This site on RNA pyrophosphohydrolase from Alphaproteobacteria poses a mixed chemical problem: greasy side chains lie close to charged and polar ones, and a binder has to cover the first kind without stranding the second. The binder here is a helical miniprotein of 86 residues. Every structure and binding outcome below is computed rather than measured.

Target sequence: MDTMVDFKTLPYRKGVGIVVFNREGQVWIGRRLITSSHTYAEVSKLWQFPQGGIDEGEEPLDAARRELYEETGMRSVNLIKEVQDWFCYDFPQELIGHVLNNQYRGQMQKWFAFQFIGETSEIVINSPENSNKAEFDQWKWINLEVLPSIVVSFKRHVYMKVVHEFRNII

Starting binder: QSEFERYLGESLSEENRARLLRIRARFRNANMSLSEVEDALDELHEIALDYLAAERRRSGEGPRSPAEENNEALPEVFRLLKAALE

Modelled complex:
């Protein structure tokens, strides 16, 4: 069977990425929970910024605030910066044809930086209401410059652009 | 011999072999969400880093910076992905 789909004609899936600064100028990062389907939890060793898809008809900033709240509980944030460009990456072509059912070429993400102005107790990654949909099992504040050394994913080049865009903005 | 069989034979630690098998099983079900696909790609990257670090130790090579490791890992991630899709 020949899967000769021209991947250049497939759309990008639109999403947002979110950097949250504290008053010390550090950024929030979470360690991913891999299982989202009520099987035995397998904790990833992977750390990342909050991120998620943009719903149909949703503005990117609204998606960023929604995803941030859903994943971390944070609402007490002030917008610092929206990156003007979309940052894109392609999925491996083999993956597109096999498991993504030729839906998407890759992702394009709009990036936002916020400052957190709430109390630490506002940060909740595993609430009783969302315990079976939790995205992260741990979180921490970390210096932005350290992130390339702890991010192990196809997203690394995007994160390097994000670090470049957001260094020195606080 | 397939890339999958090569990795299962002698290339990976017991933990990472189990991870690769689980990733392959998920890919074969073809009902993965995009988030689950991204998780699998991130796991393959971690496996690649561990594999390459073990190879460096066996060859007596010195340590790498995190940036060098990530850049060197990407071709290996591609090979692991092909193995998982076999």
């Amino acid at each position: 069977m020949d899967t000769m789909v021209d991947f250049k004609t497939l759309p990008y899936r639109k999403g947002v990425g979110i950097v949250v600064f504290n008053r010390e100028g550090q950024v929030w990062i979470g360690r991913r929970l891999i299982t989202s389907s009520h099987t035995y939890a397998e904790v990833s060793k992977l750390w990342q910024f909050p991120q998620g898809g943009i719903d149909e008809g949703e503005e990117p900033l609204d998606a960023a605030r929604r995803e941030l709240y859903e994943e971390t509980g944070m609402r007490s944030v002030n917008l610092i910066k929206e990156v003007q460009d979309w940052f894109c990456y392609d999925f491996p072509q083999e993956l597109i044809g096999h498991v993504l059912n030729n839906q998407y070429r890759g992702q394009m993400q709009k990036w936002f930086a916020f400052q957190f102005i709430g109390e630490t107790s506002e940060i909740v990654i595993n609430s009783p209401e969302n315990s079976n949909k939790a995205e992260f099992d741990q979180w921490k504040w970390i210096n932005l410059e350290v992130l390339p050394s702890i991010v192990v994913s196809f997203k690394r080049h995007v994160y390097m652009k994000v670090v470049h865009e957001f260094r020195n903005i606080i | 011999q397939s890339e999958f069989e090569r990795y299962l034979g002698e290339s990976l630690s017991e933990e990472n072999r189990a991870r690769l098998l689980r990733i392959r099983a998920r890919f074969r079900n073809a009902n993965m969400s995009l988030s689950e696909v991204e998780d699998a790609l991130d796991e393959l990257h971690e496996i690649a880093l561990d594999y390459l670090a073990a190879e460096r130790r066996r060859s007596g090579e010195g340590p790498r910076s995190p940036a060098e490791e990530n850049n060197e890992a990407l071709p290996e991630v591609f090979r692991l992905l092909k193995a998982a899709l076999e």

Each mutant is built on the best design so far and compared with it, and its swaps are kept only where stated. Swaps always refer to the binder.

Q: Claim: E to D at position 38, D to F at position 42 and H to Q at position 45 make a better binder. Agree or disagree?

A: Disagree; predicted binding is about equal. On helix 3, D38 trades hydrogen bonds with target Y89 and Q107 for salt bridges with R32 and K155. F42 spreads beyond target L46 to I34 and V152, and Q45 adds hydrogen bonds to target S153. Gains and losses may cancel.

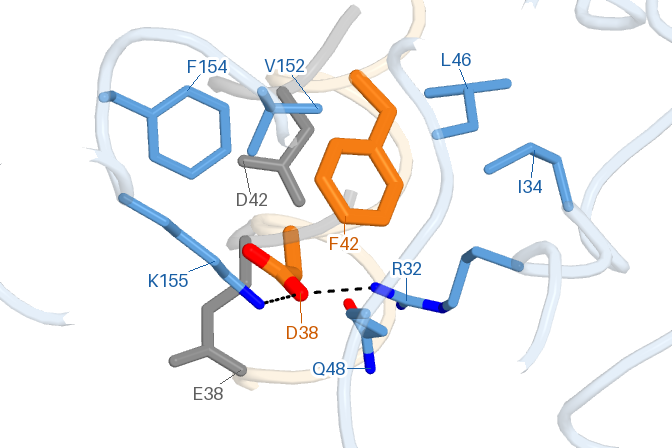
E to D at position 38 and D to F at position 42 near target R32, L46 and K155, with old side chains gray, new ones orange and target residues blue. Dashes in these pictures mark polar contacts in a single prediction; the description keeps to bonds found in a majority of the models.

Q: What would you expect from R to N at position 22, F to W at position 27 and L to D at position 41?

A: Predicted binding weakens. Beforehand, helix 2's R22 meets target E42 and its F27 meets target L95 and V99, while helix 3's L41 rests against target P92, L95 and F154. The mutant cannot be placed reliably, so its contacts are unknown. Burying aspartate's charge in that greasy patch is one plausible cost.

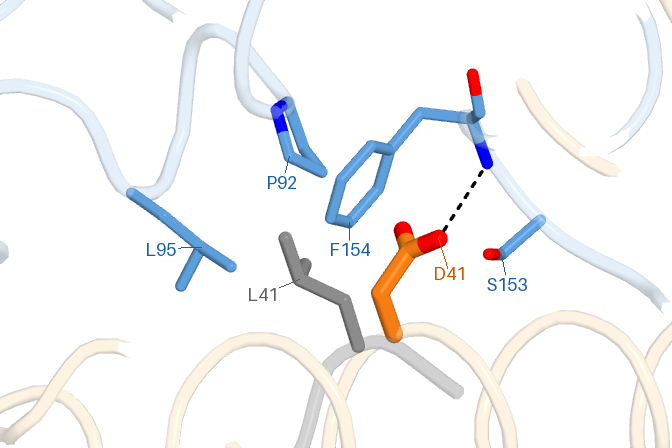
L to D at position 41, with target P92, L95 and F154.

Q: Would a mutant with F to I at position 78 be preferred for engaging the target?

A: Yes, it is predicted to bind better. F78 on helix 4 has no stable partner, whereas I78 sits against target P92, and binder K82 now reaches target E94. The smaller, branched side chain may fit the proline ring more easily. This swap is kept.

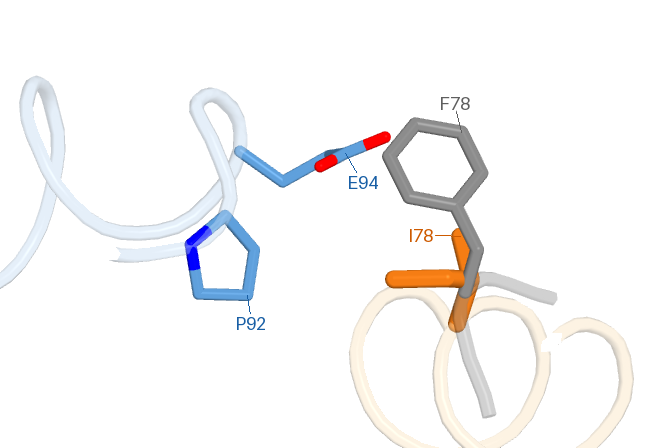
F to I at position 78, with target P92 and E94.

Q: Could E to M at position 15, V to L at position 37 and D to T at position 39 weaken the interaction?

A: Unlikely; modelled binding stays similar. On helix 2, M15 finds target Y40 and V43, where glutamate has no lasting contact. On helix 3, L37 adds target V99 to L95 and L100, while T39 replaces a salt bridge to target R32 with a hydrogen bond, perhaps offsetting the extra packing.

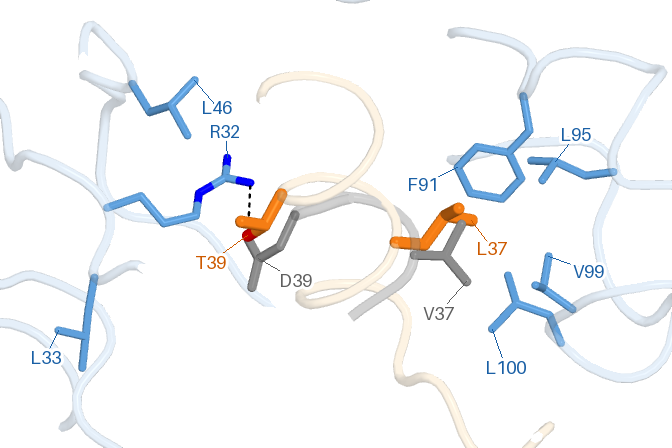
V to L at position 37 and D to T at position 39, with target R32, L95, V99 and L100.

Q: Are L to M at position 41, I to M at position 78 and L to E at position 85 bad news for binding?

A: Yes, predicted binding suffers badly. M41 keeps target F154 but loses P92 and L95. On helix 4, M78 still meets target P92, while E85 loses target L95 and H98 and remains beside the like-charged E94. Thinner hydrophobic packing and repulsion may both contribute.

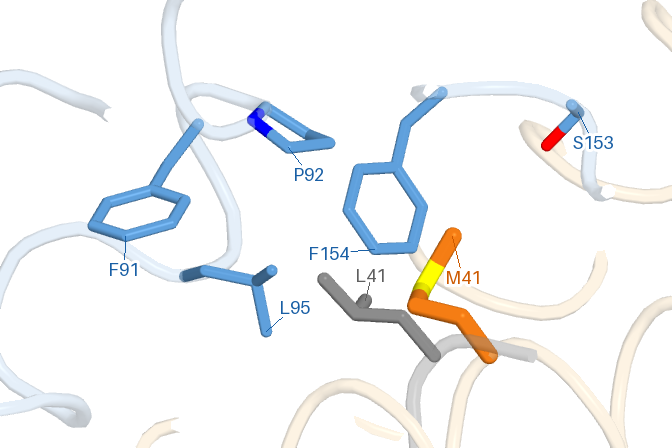
L to M at position 41, with target P92, L95 and F154.

Q: Claim: D to F at position 39, A to D at position 67 and L to I at position 74 improve binding. Agree or disagree?

A: Disagree; the prediction is about level. F39 exchanges a salt bridge for packing against target R32, I34 and L46. On helix 4, D67 turns a glancing contact with target R156 into a salt bridge, and I74 loses a faint touch on target S153. One ion pair may substitute for another.

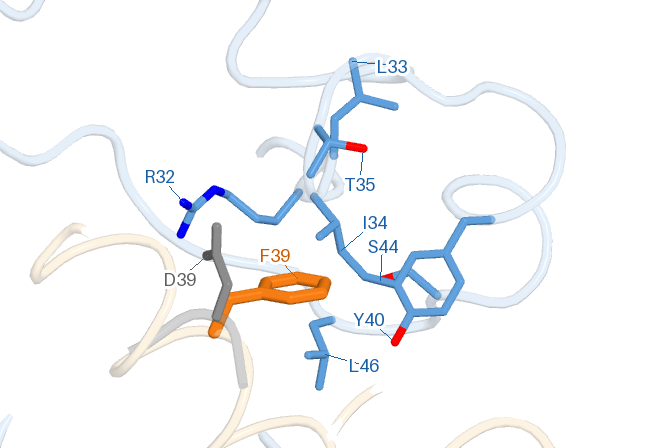
D to F at position 39, with target R32, I34 and L46.

Q: What, if anything, should E to V at position 15, F to W at position 27 and D to W at position 42 do to binding?

A: They are expected to weaken it. Position 15 stays unengaged, and W27 retains target L95 and V99. W42 covers more surface around target L46 but gives up a hydrogen bond to Q48. The tryptophans may be awkwardly large, though the contacts offer no clear explanation.

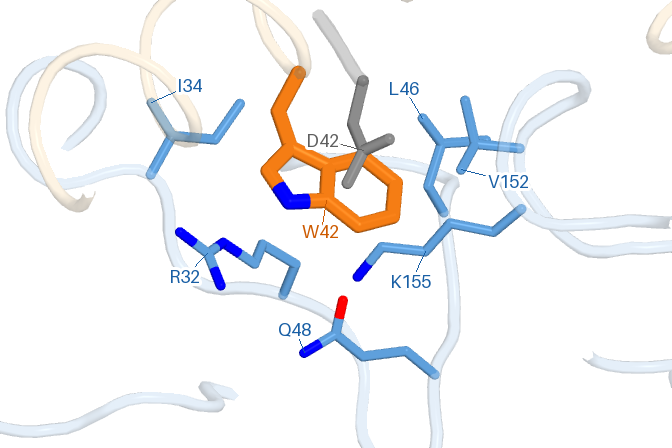
D to W at position 42, with target R32, L46 and Q48.

Q: Would E to L at position 38, D to A at position 42 and L to Y at position 85 give a preferable binder?

A: No, the best design so far is predicted to bind far better. L38 touches target F91 and F154 but cannot hydrogen-bond to Y89 and Q107. A42 keeps target L46 and loses Q48, while Y85 leaves target E94 and L95 to lie on H98 and V99. Stranded polar groups and disturbed packing are both plausible causes.

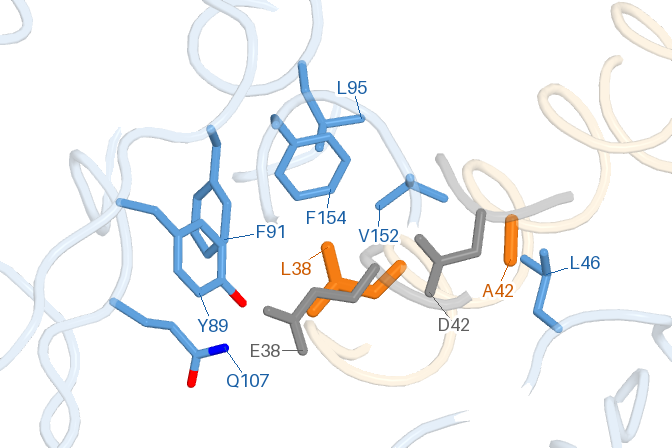
E to L at position 38 and D to A at position 42, with target L46, Y89 and Q107.

Q: Could R to S at position 26, E to L at position 43 and A to L at position 67 loosen binding?

A: Unlikely; computed binding holds steady. S26 on helix 2 lets go of target S36, L43 on helix 3 keeps target I34 and adds E42, and L67 loses marginal contacts with target S149 and R156. These interactions appear peripheral.

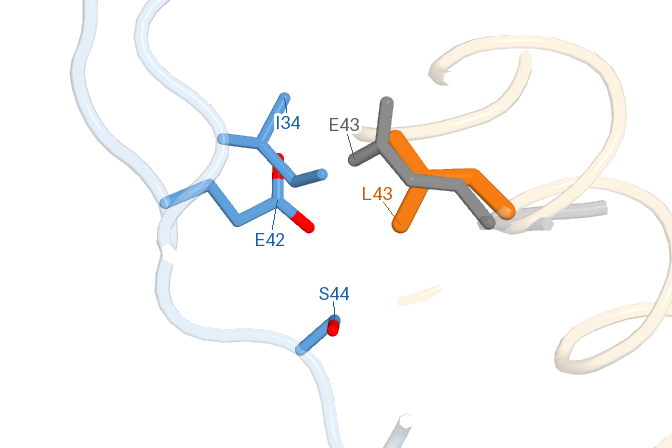
E to L at position 43, with target I34, E42 and S44.

Q: Is L to I at position 81 bad news?

A: No, the prediction is neutral. From helix 4, both isomers lie against target P92, E94 and L95, so the branch point seems to matter little.

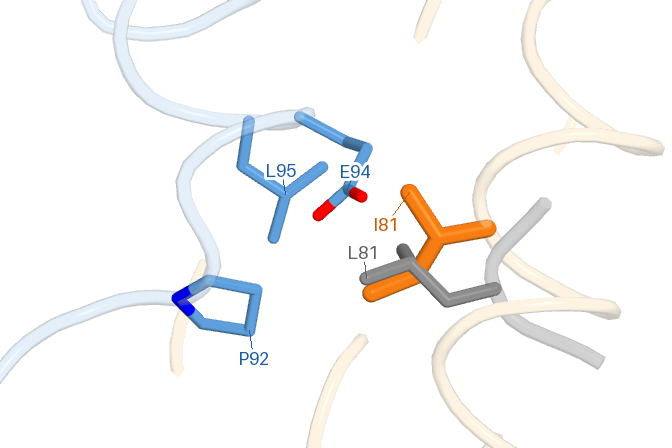
L to I at position 81, with target P92, E94 and L95.

Q: Claim: R to H at position 22, L to V at position 34 and L to I at position 81 beat the best design so far. Agree or disagree?

A: Agree, modelled binding improves. H22 exchanges a salt bridge with target E42 for contact with Y40. V34 on helix 3 keeps target R13 and F91 while trading L100 and Q107 for Y104, and binder M32 gains a backbone hydrogen bond to target V99. I81 retains target P92 and L95; its neutrality alone points toward the other swaps. All three are kept.

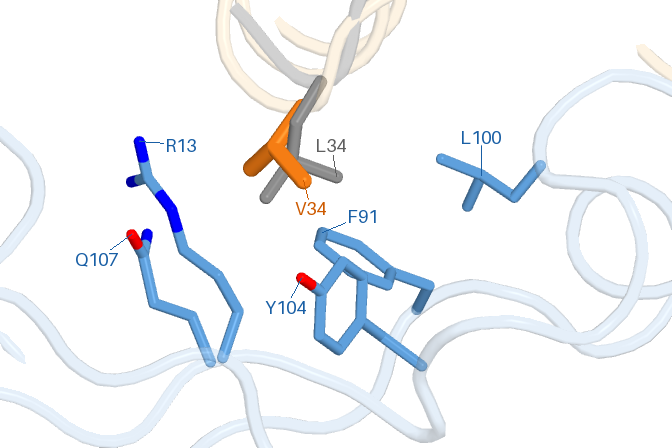
L to V at position 34, with target R13, F91 and Y104.

Q: What would you expect of H to W at position 22, N to Y at position 31 and L to S at position 41?

A: Much weaker predicted binding. W22 moves from target Y40 to S36 and S37. The loop residue Y31 keeps its hydrogen bond to target N101 and adds packing with H98 and V99. S41 retains target F154 but loses P92 and L95, making the small, polar serine the likeliest cause.

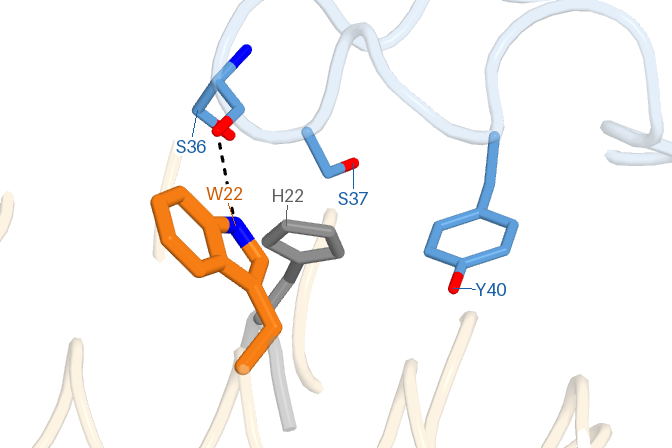
H to W at position 22, with target S36, S37 and Y40.

Q: Would H to R at position 22, A to G at position 30 and S to D at position 35 be preferred?

A: Yes, computed binding is better. The restored R22 leaves target Y40 and only grazes S37. D35 on helix 3 replaces a hydrogen bond to target R32 with a salt bridge to R13. Unlike alanine, G30 brushes target H98 and V99, and binder R28 and N31 gain backbone hydrogen bonds to that stretch. Glycine may let the binder's loop settle closer, though no swap is isolated. All three are kept.

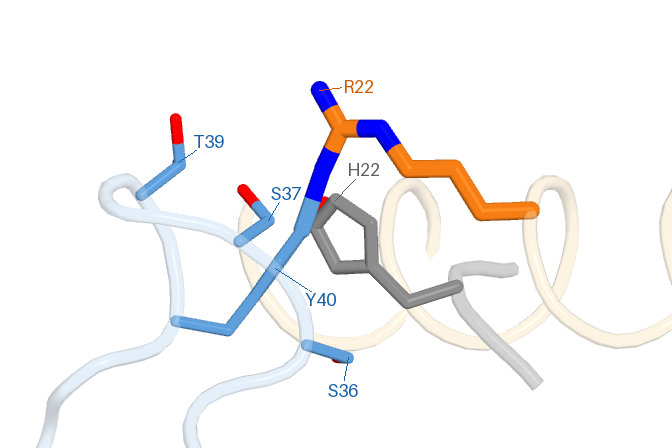
H to R at position 22, with target S37 and Y40.

Q: Could A to E at position 18, R to E at position 28 and D to E at position 42 weaken the interaction?

A: Unlikely; it is predicted to stay similar. On helix 2, position 18 remains unengaged, and position 28 bonds to target H98 through its backbone, which either residue supplies. Binder E42 keeps the salt bridge to target R32 and gains one to K155, perhaps compensating for losing Q48.

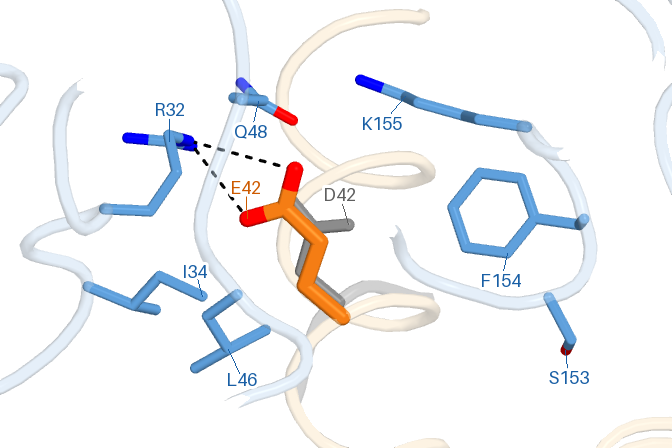
D to E at position 42, with target R32, Q48 and K155.

Q: Are R to Q at position 19, D to A at position 42 and H to E at position 45 bad news?

A: No, modelled binding is much the same. Q19 on helix 2 trades a brush with target I34 for a hydrogen bond to T35. A42 surrenders its bonds to target R32 and Q48, but E45 shifts from target L46 to K45 and V152 and hydrogen-bonds to S153, possibly making up the difference.

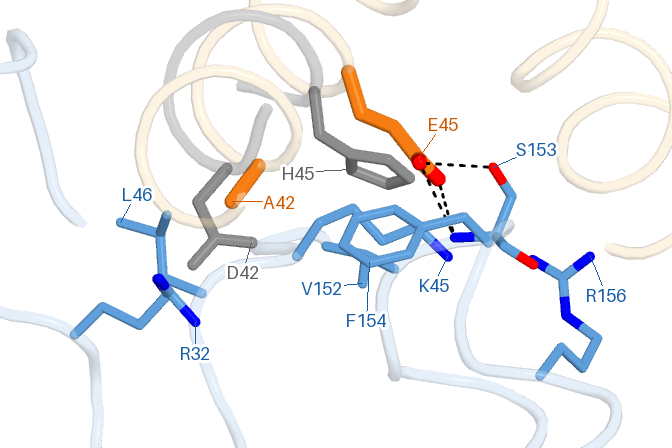
D to A at position 42 and H to E at position 45, with target R32, L46 and S153.

Q: Claim: N to E at position 71 makes a better binder. Agree or disagree?

A: Disagree; predicted binding is about equal. N71 on helix 4 hydrogen-bonds to target R156, which E71 merely skims despite its opposite charge. A new hydrogen bond between binder H45 and target S153 may cover the loss.

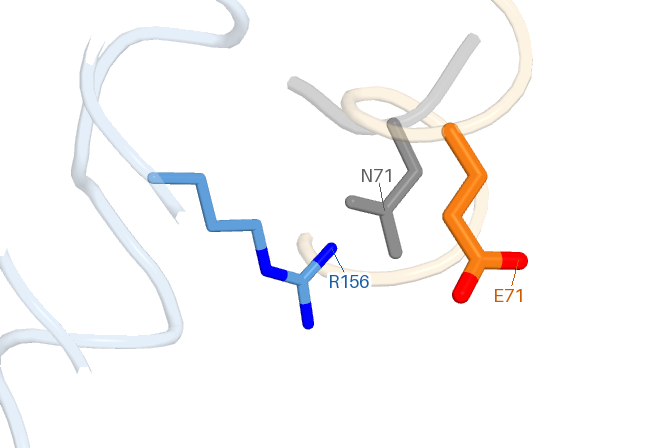
N to E at position 71, with target R156.

Q: What, if anything, should K to Y at position 82 do to binding?

A: It is expected to weaken it. K82 on helix 4 forms a salt bridge with target E94, whereas tyrosine only lies against P92, E94 and L95. The binder shifts, and its R28 and N31 lose their backbone bonds to the target's H98 and V99 stretch. The charge may help hold the binder in register.

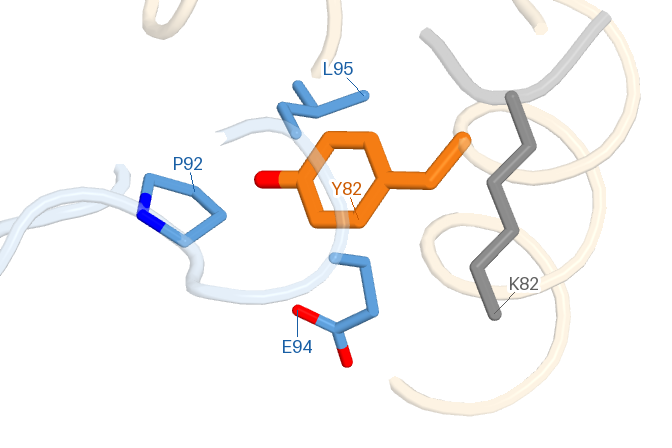
K to Y at position 82, with target P92, E94 and L95.

Q: Would K to R at position 82 be preferred over the best design so far?

A: No; neither is predicted to bind better. Arginine preserves the packing and salt bridge with target E94, suggesting that either positive side chain serves.

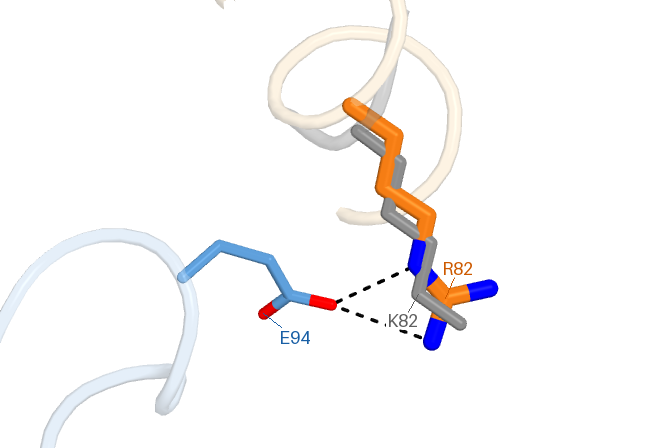
K to R at position 82, with target E94.

The best design overall carries G30, V34, D35, I78 and I81, and is predicted to bind far better than the start.

Final binder: QSEFERYLGESLSEENRARLLRIRARFRNGNMSVDEVEDALDELHEIALDYLAAERRRSGEGPRSPAEENNEALPEVIRLIKAALE

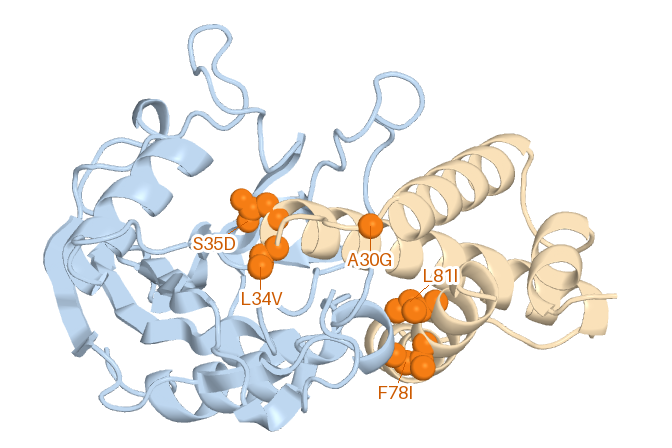
The final complex, with the target pale blue, the binder pale orange and side chains that differ from the start as orange spheres.

The predictions favor a binder that covers target P92, L95 and F154 with aliphatic side chains: leucine at position 41, isoleucine at 78 and either at 81. Binder F27, V34, V37 and L85 extend this hydrophobic surface. Around it, they favor an acid at position 38, lysine or arginine at 82 facing target E94, and, as a package, D35 facing target R13 with a G30 loop whose neighbors bond to target H98 and V99. Binder positions 39, 42, 43, 45 and 67 are more forgiving.

The clearest swap to avoid is K to Y at position 82. Replacing binder L41 or L85, putting leucine at 38, or putting tryptophan at 27 or 42 also accompanies weaker predicted binding, although each appears only alongside other swaps.